Designing a minibinder against a PEPxxWA-CTERM sorting domain protein

The surface covered by the binder was a largely hydrophobic patch of beta strands, bordered by a proline-rich loop near the N-terminus and by a few acidic side chains. It belonged to the target, a PEPxxWA-CTERM sorting domain-containing protein from Alphaproteobacteria. Every structure and binding outcome described here was predicted by computation, and none was measured.

The target sequence was: MFSFAPGLPSPGVGFVVVNAFDTAAGITGSGFQIKTPPSDSEGAPPANSIPSGTPYLSVLGNGSATISFNSPVTAFQFDWGSIDSFNTLKINSTGADPIIVPGSNFTNAADGNQVSPGTNGLFTVWSTAGETFTSINLTTSGNSFEIDNLAVGVPEPATWAMMILGFAGVGATMRRRRSVMALQAA

The starting binder, 66 residues long, was: MTEEERKKRKEERKKRKKELLKAIKKWKKEHPEEAKYTRYLPILEGDPLVLVEFEYTGPLPPGFLV

The predicted pose of the binder on its target:
Amino acid sequence: MFSFAPGLPSPGVGFVVVNAFDTAAGITGSGFQIKTPPSDSEGAPPANSIPSGTPYLSVLGNGSATISFNSPVTAFQFDWGSIDSFNTLKINSTGADPIIVPGSNFTNAADGNQVSPGTNGLFTVWSTAGETFTSINLTTSGNSFEIDNLAVGVPEPATWAMMILGFAGVGATMRRRRSVMALQAA
Amino acid sequence: MTEEERKKRKEERKKRKKELLKAIKKWKKEHPEEAKYTRYLPILEGDPLVLVEFEYTGPLPPGFLV
Repeated sequence: MFSFAPGLPSPGVGFVVVNAFDTAAGITGSGFQIKTPPSDSEGAPPANSIPSGTPYLSVLGNGSATISFNSPVTAFQFDWGSIDSFNTLKINSTGADPIIVPGSNFTNAADGNQVSPGTNGLFTVWSTAGETFTSINLTTSGNSFEIDNLAVGVPEPATWAMMILGFAGVGATMRRRRSVMALQAA
Repeated sequence: MTEEERKKRKEERKKRKKELLKAIKKWKKEHPEEAKYTRYLPILEGDPLVLVEFEYTGPLPPGFLV
């Protein structure tokens, strides 16, 4: 279930979670909070978020939360929960106008339903022309805009696999070597 | 960027938008069950050329059909 549609450009990358929203670290702005279940008038966890019961980001009415990527990325994803038509995602990119994505773009209902597959889902964004994204901004005029598990794309699968294999070999050596290794040395 | 380079870029992006919309339409025809709960959108206003996928990945509640 993690393959993208055949015949469309794919992101060409794997995804690594960079913010599970255990704390507010790395988020700028105002009118947002890190919440945990149960749901209340200020938020509900994304119904598609796994494992359930973990903390999530809630941006309250008239709030604004900005998250910058550590370096520009070609793809990102997050669990978008209880999508309301008044939720607005803004995607900033290198050298381009921001992309504005209201909640109504993706669902006919956009009515904040806390359990529907029509209002809760994994939202994946990728560039098909090689441009990169630098940050996202979440705003909303009412309670609330909820997300969890922000992830970013990592290098091409072949390159990523070679880097992982290299790190695994070096990492195993370096872990043992961290008890024994001179930084050395050469 | 020159005005000529900007115009050429705009024409290339219009062509690519049409290609992406055609591919999404073809995919929906060929994969009707998956298209019930997966959406692809080309978001091509401004730059960059962007595709979005939205998909429910959690447990479906009993009786939920898209």

The binder's second strand paired with the target strand running from Leu122 toward Thr128, while its first strand and helix lay on neighbouring surface. Each variant was made from the best design so far, called the template, and compared with it. Substitutions are always in the binder.

Arg39 to Met was predicted to be strongly deleterious. From the first strand, the arginine had rested against target Phe106 and hydrogen-bonded to its backbone. Methionine has no side-chain donor, which may explain why the variant found no reliable placement.

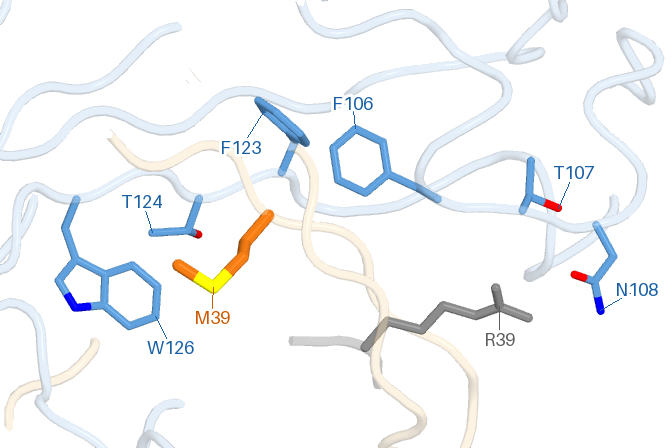
Arg39 to Met is overlaid on the template's pose near target Phe106 and Phe123, with the old side chain gray, the new one orange and target residues blue. Dashes in these pictures mark polar contacts in a single prediction; the text goes by what most predictions agree on, which may be fewer bonds.

Leu20 to Ile, in the helix, was predicted to be neutral, and the template stayed. Isoleucine kept the leucine's contact with target Pro9 and also reached Thr128. Either aliphatic shape apparently served.

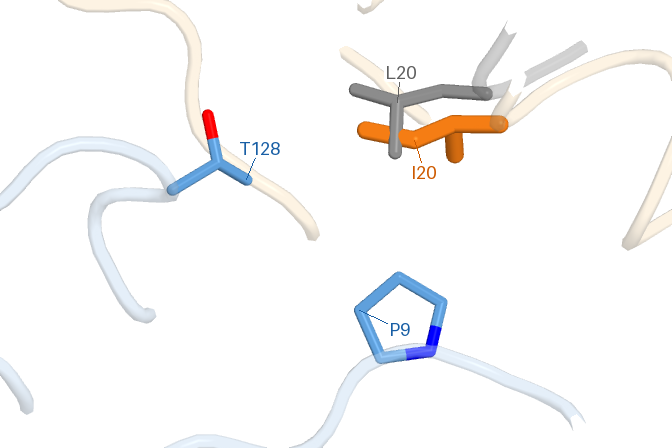
Leu20 to Ile is shown with target Pro9 and Thr128.

With Trp27 to Leu, computed binding went down. This helix tryptophan had lain against target Ala5, and without it the binding mode became uncertain. A broad ring probably covered that loop better than a leucine could.

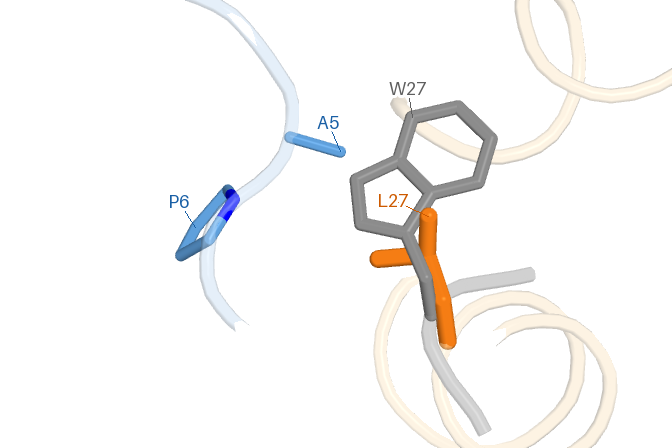
Trp27 to Leu is overlaid on the template's pose beside target Ala5 and Pro6.

Leu51 to Gln scored below the template. On the second strand, the leucine had made both backbone pairing and side-chain contact with target Trp126. Glutamine offers the same backbone, so the failure to dock convincingly suggested a need for a nonpolar side chain there.

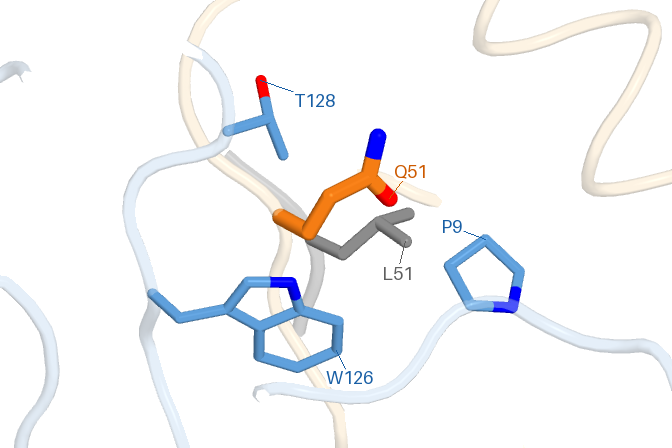
Leu51 to Gln is shown with target Pro9, Trp126 and Thr128.

Arg9 to Met together with Tyr40 to Trp was predicted to be deleterious. Arg9, in the helix, had formed a salt bridge with target Glu131. Tyr40, on the first strand, had hydrogen-bonded to the backbone of target Ala5 and nestled against Ala5, Leu8 and Trp126. The charge and the hydroxyl went at once and no dependable complex emerged, so the blame could not be divided.

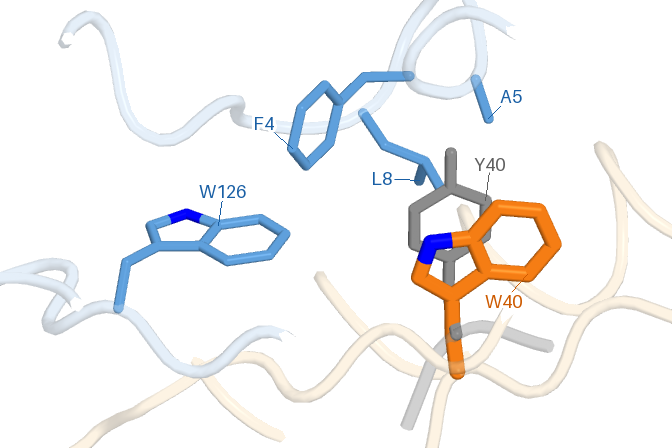
Tyr40 to Trp is shown with target Phe4, Ala5, Leu8 and Trp126.

Ile43 to Thr lowered computed binding. This first-strand isoleucine had sat on target Ile99 and Val101. Threonine is smaller and more polar, plausibly a poor partner for them, and the binder's position was left unresolved.

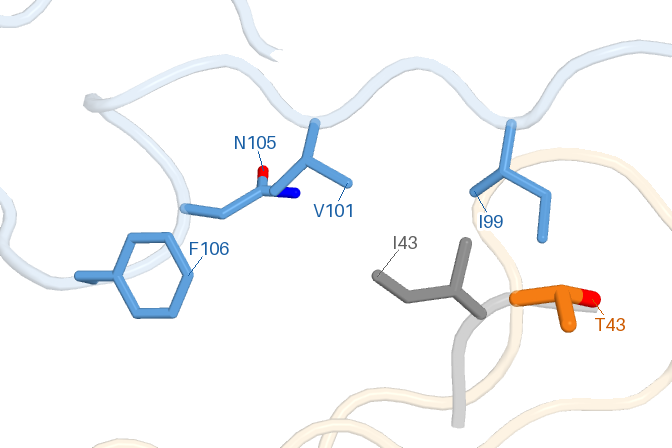
Ile43 to Thr is shown with target Ile99, Val101 and Phe106.

Tyr40 to Leu also scored below the template, with no trustworthy pose. Leucine lacks the hydroxyl that could bond to target Ala5 and the ring that lay by Leu8 and Trp126. Hydrophobicity alone seemed insufficient.

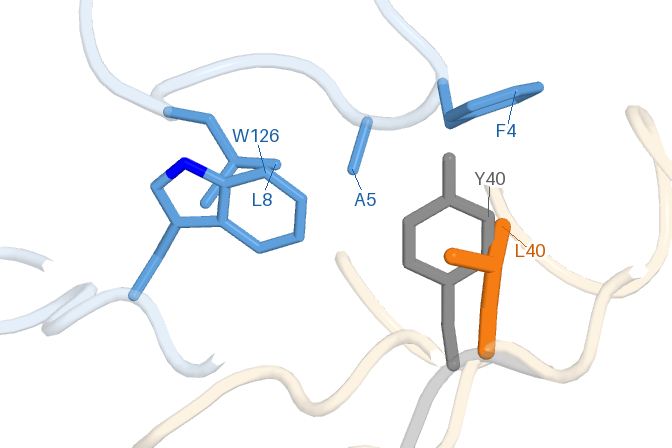
Tyr40 to Leu is shown with target Phe4, Ala5, Leu8 and Trp126.

Glu55 to Asp was predicted to be beneficial, and the variant became the template. This second-strand position kept its backbone bond to target Leu122, and the shorter acid gained a salt bridge with Arg177. Binder Phe54 also picked up target Trp80 and Leu122, while binder Tyr56 and Phe64 lost some contacts. The gain could have come from the salt bridge or from this resettling.

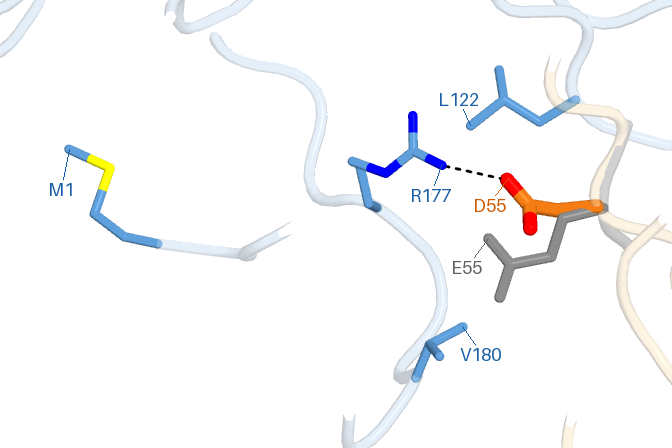
Glu55 to Asp is shown with target Leu122, Arg177 and Val180.

Pro48 to Asp with Leu65 to Ala scored far below the new template, and no credible complex was found. Pro48, opening the second strand, had touched target Ser93, Ala96, Ile99 and Glu131. Leu65, in the binder's tail, had touched target Phe106 and Thr107. An acid beside Glu131 might have been repelled, and alanine offered less to pack with, but the two effects could not be separated.

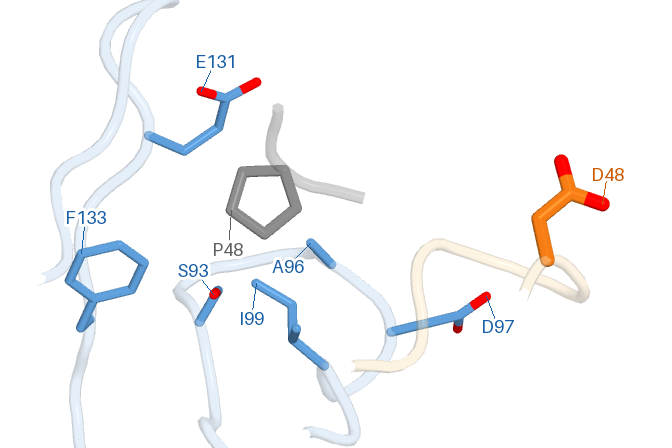
Pro48 to Asp is overlaid on the template's pose near target Asp97, Ile99 and Glu131.

Tyr56 to Gln brought computed binding down. At the end of the second strand, the tyrosine had bonded to the backbone of target Phe106 and contacted Phe106, Pro117 and Gly118. Glutamine retained only Pro117, and the binder shifted, with its Phe54 leaving target Trp80. The ring seemed to have helped seat this end of the strand.

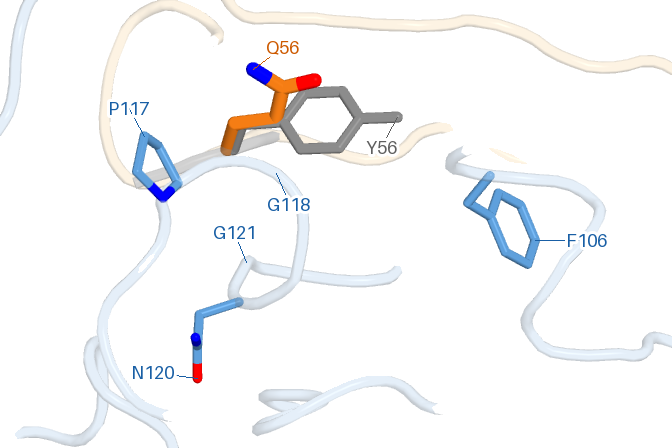
Tyr56 to Gln is shown with target Phe106, Pro117 and Gly118.

Val50 to Gln was predicted to be severely deleterious. The second-strand valine had fitted among target Ile99, Val125, Trp126 and Phe133. A longer, polar side chain would be costly to bury there, which probably explains why the variant had no settled position.

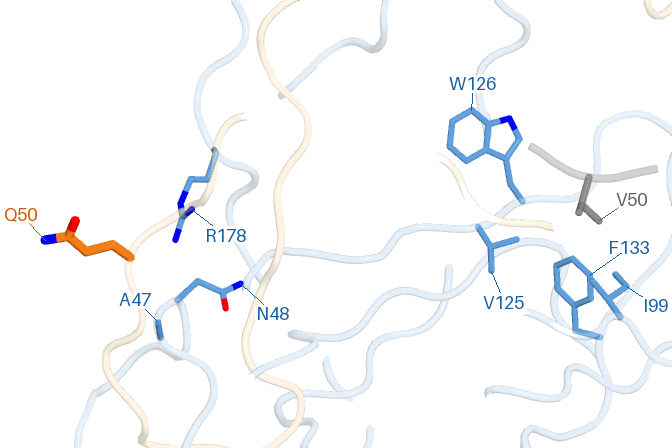
Val50 to Gln is overlaid on the template's pose near target Ile99, Val125, Trp126 and Phe133.

Phe54 to Val combined with Pro59 to Tyr scored below the template. Phe54, on the second strand, had filled a broad site that included target Trp80, Ile83, Phe106 and Phe123, whereas valine only grazed Gly121 and Leu122. In the following loop, Pro59 had brushed target Pro117, and tyrosine found no lasting partner. The binder moved. Lost packing at position 54 was a likely cause, though not an isolated one.

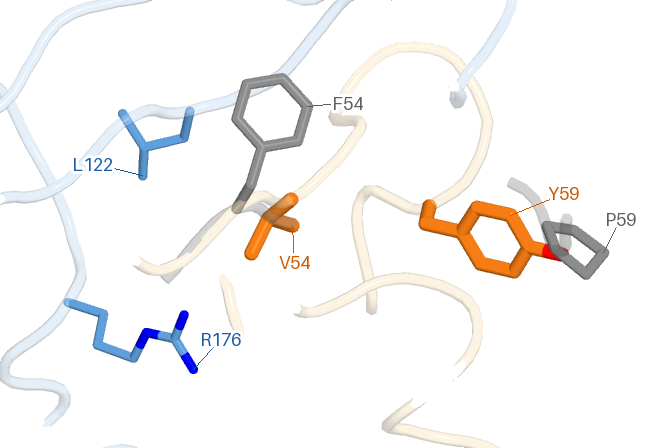
Phe54 to Val and Pro59 to Tyr are shown near target Leu122 and Arg176, with the old binder overlaid on the new pose.

With Phe54 to Glu, computed binding went down sharply, and no reliable pose remained. This put a charge where the ring had met those hydrophobic target residues, and the site appeared to need nonpolar bulk.

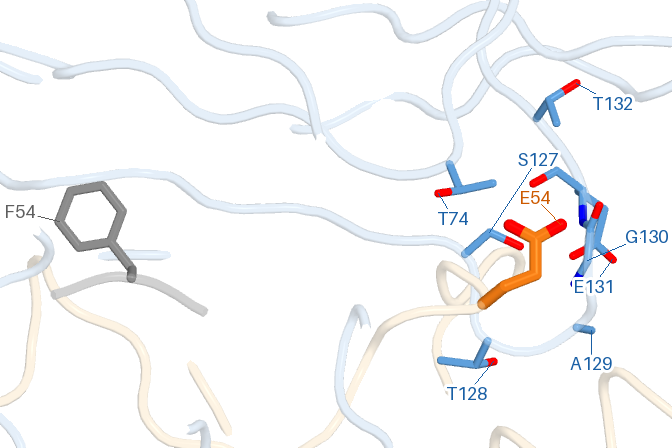
Phe54 to Glu is overlaid on the template's pose, with target Ser127, Thr128 and Glu131 among the residues drawn.

Ala23 to Glu with Asp55 to Lys scored above the template and replaced it. In the helix, Ala23 had only skimmed target Gly7 and Leu8, while glutamate rested on Gly7. Lys55 kept the backbone bond to target Leu122 but gave up the Arg177 salt bridge, so that bridge was evidently dispensable. The binder shifted, bringing its Tyr37, Tyr40 and Leu51 against target Pro117, Phe4 and Pro9, respectively. Neither substitution could be credited alone.

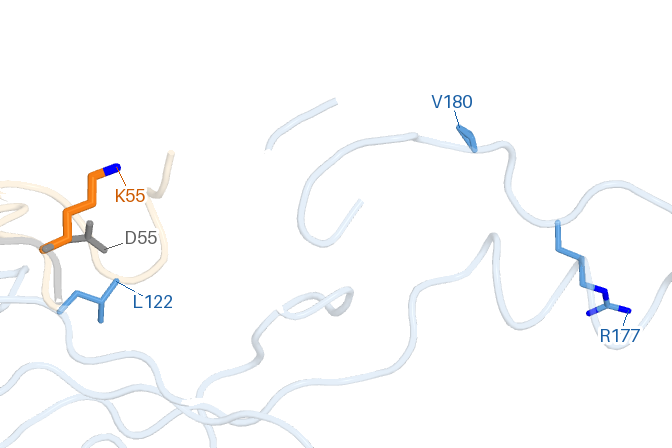
Asp55 to Lys is shown with target Leu122, Arg177 and Val180.

Pro48 to Ile was predicted to be beneficial and was carried forward too. Proline had touched target Ala96, Ile99 and Glu131, and isoleucine kept only Glu131. As the pose adjusted, binder Leu49 settled on target Thr128, and binder Glu45 came against target Asp97 despite their like charges. These contacts did not clearly explain the gain, although isoleucine generally suits a strand better than proline.

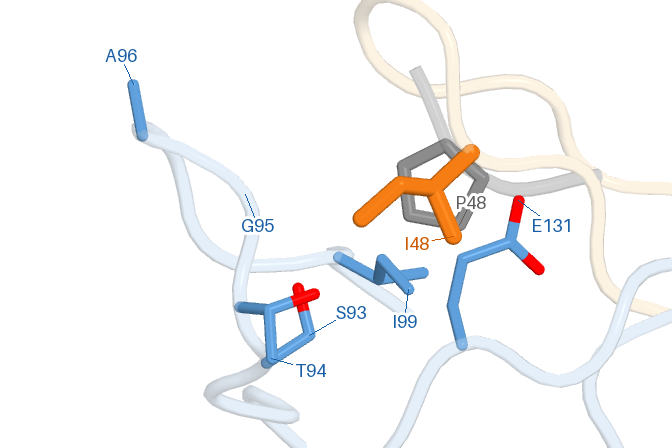
Pro48 to Ile is shown with target Ala96, Ile99 and Glu131.

Leu51 to Glu took computed binding down from that template. The backbone bond to target Trp126 survived, but the side chain traded Pro9 and Trp126 for Thr128. The binder shifted, and its Val50 also lost Trp126. As with glutamine, polarity seemed unwelcome here.

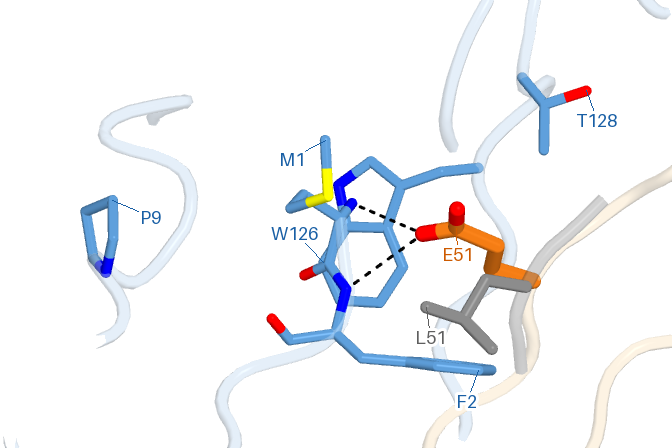
Leu51 to Glu is shown with target Pro9, Trp126 and Thr128.

Pro59 to Trp was predicted to be neutral and was not kept. The loop proline had only a glancing contact with target Ala47, and tryptophan made no consistent one, so the extra bulk apparently went unused.

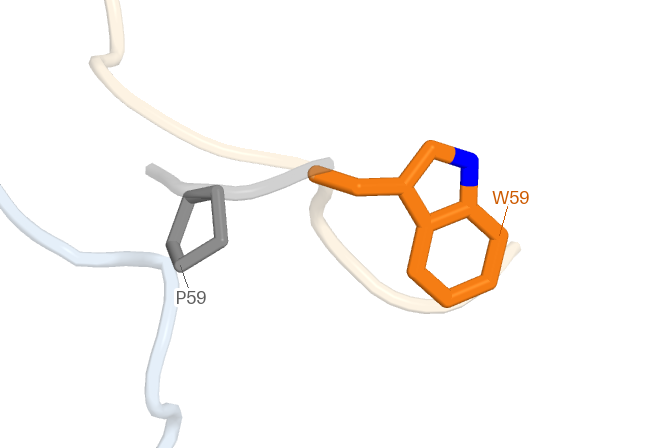
Pro59 to Trp is shown with the old binder overlaid on the new pose and no target residue near enough to draw.

Leu51 to Lys was predicted to be deleterious. Lysine preserved the backbone bond and the contacts with target Pro9 and Trp126, and added Leu8 and Thr128. Yet the pose moved, and binder Val50 again lost Trp126. Touching more residues apparently did not make up for placing a charge on this nonpolar surface.

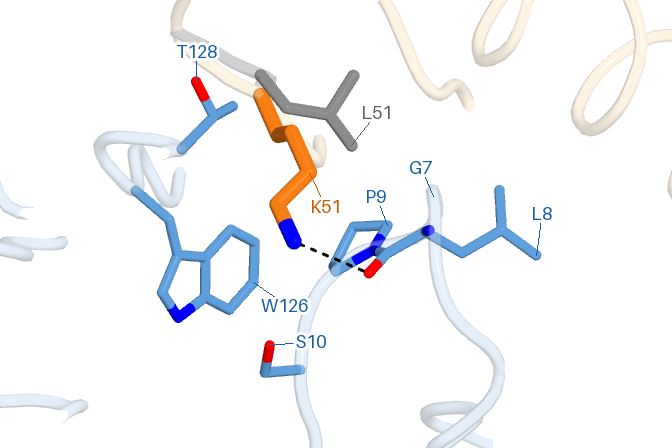
Leu51 to Lys is shown with target Leu8, Pro9, Trp126 and Thr128.

The best design overall therefore differed from the start by Ala23 to Glu, Pro48 to Ile and Glu55 to Lys, the last by way of Asp. Its computed binding was far above the starting design's, and its interface was confidently predicted.

Its sequence was: MTEEERKKRKEERKKRKKELLKEIKKWKKEHPEEAKYTRYLPILEGDILVLVEFKYTGPLPPGFLV

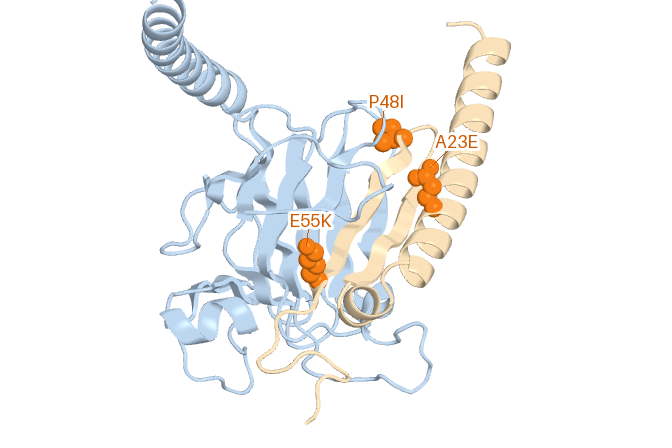
The final complex is shown with the target pale blue, the binder pale orange and the side chains that differ from the start as orange spheres.

Taken together, the predictions favored a binder strand paired along target Leu122 to Thr128 and anchored by hydrophobic side chains. On the binder, that meant a compact valine at 50, a leucine at 51 against target Pro9 and Trp126, and a large nonpolar ring at 54 against target Phe106 and Phe123. Around this core they favored Tyr40 and Trp27 on the target's N-terminal loop, Ile43 on target Ile99, and isoleucine over proline at 48. Arg39 and Tyr56 were also preferred to the replacements tried, although neither was among the final design's main contacts.

Binder positions 20 and 59 looked tolerant, and position 55 accepted either charge while its backbone stayed paired. What the predictions disfavored was making positions 43, 50, 51 or 54 polar or charged, or giving up the aromatic rings at 27, 40 and 56.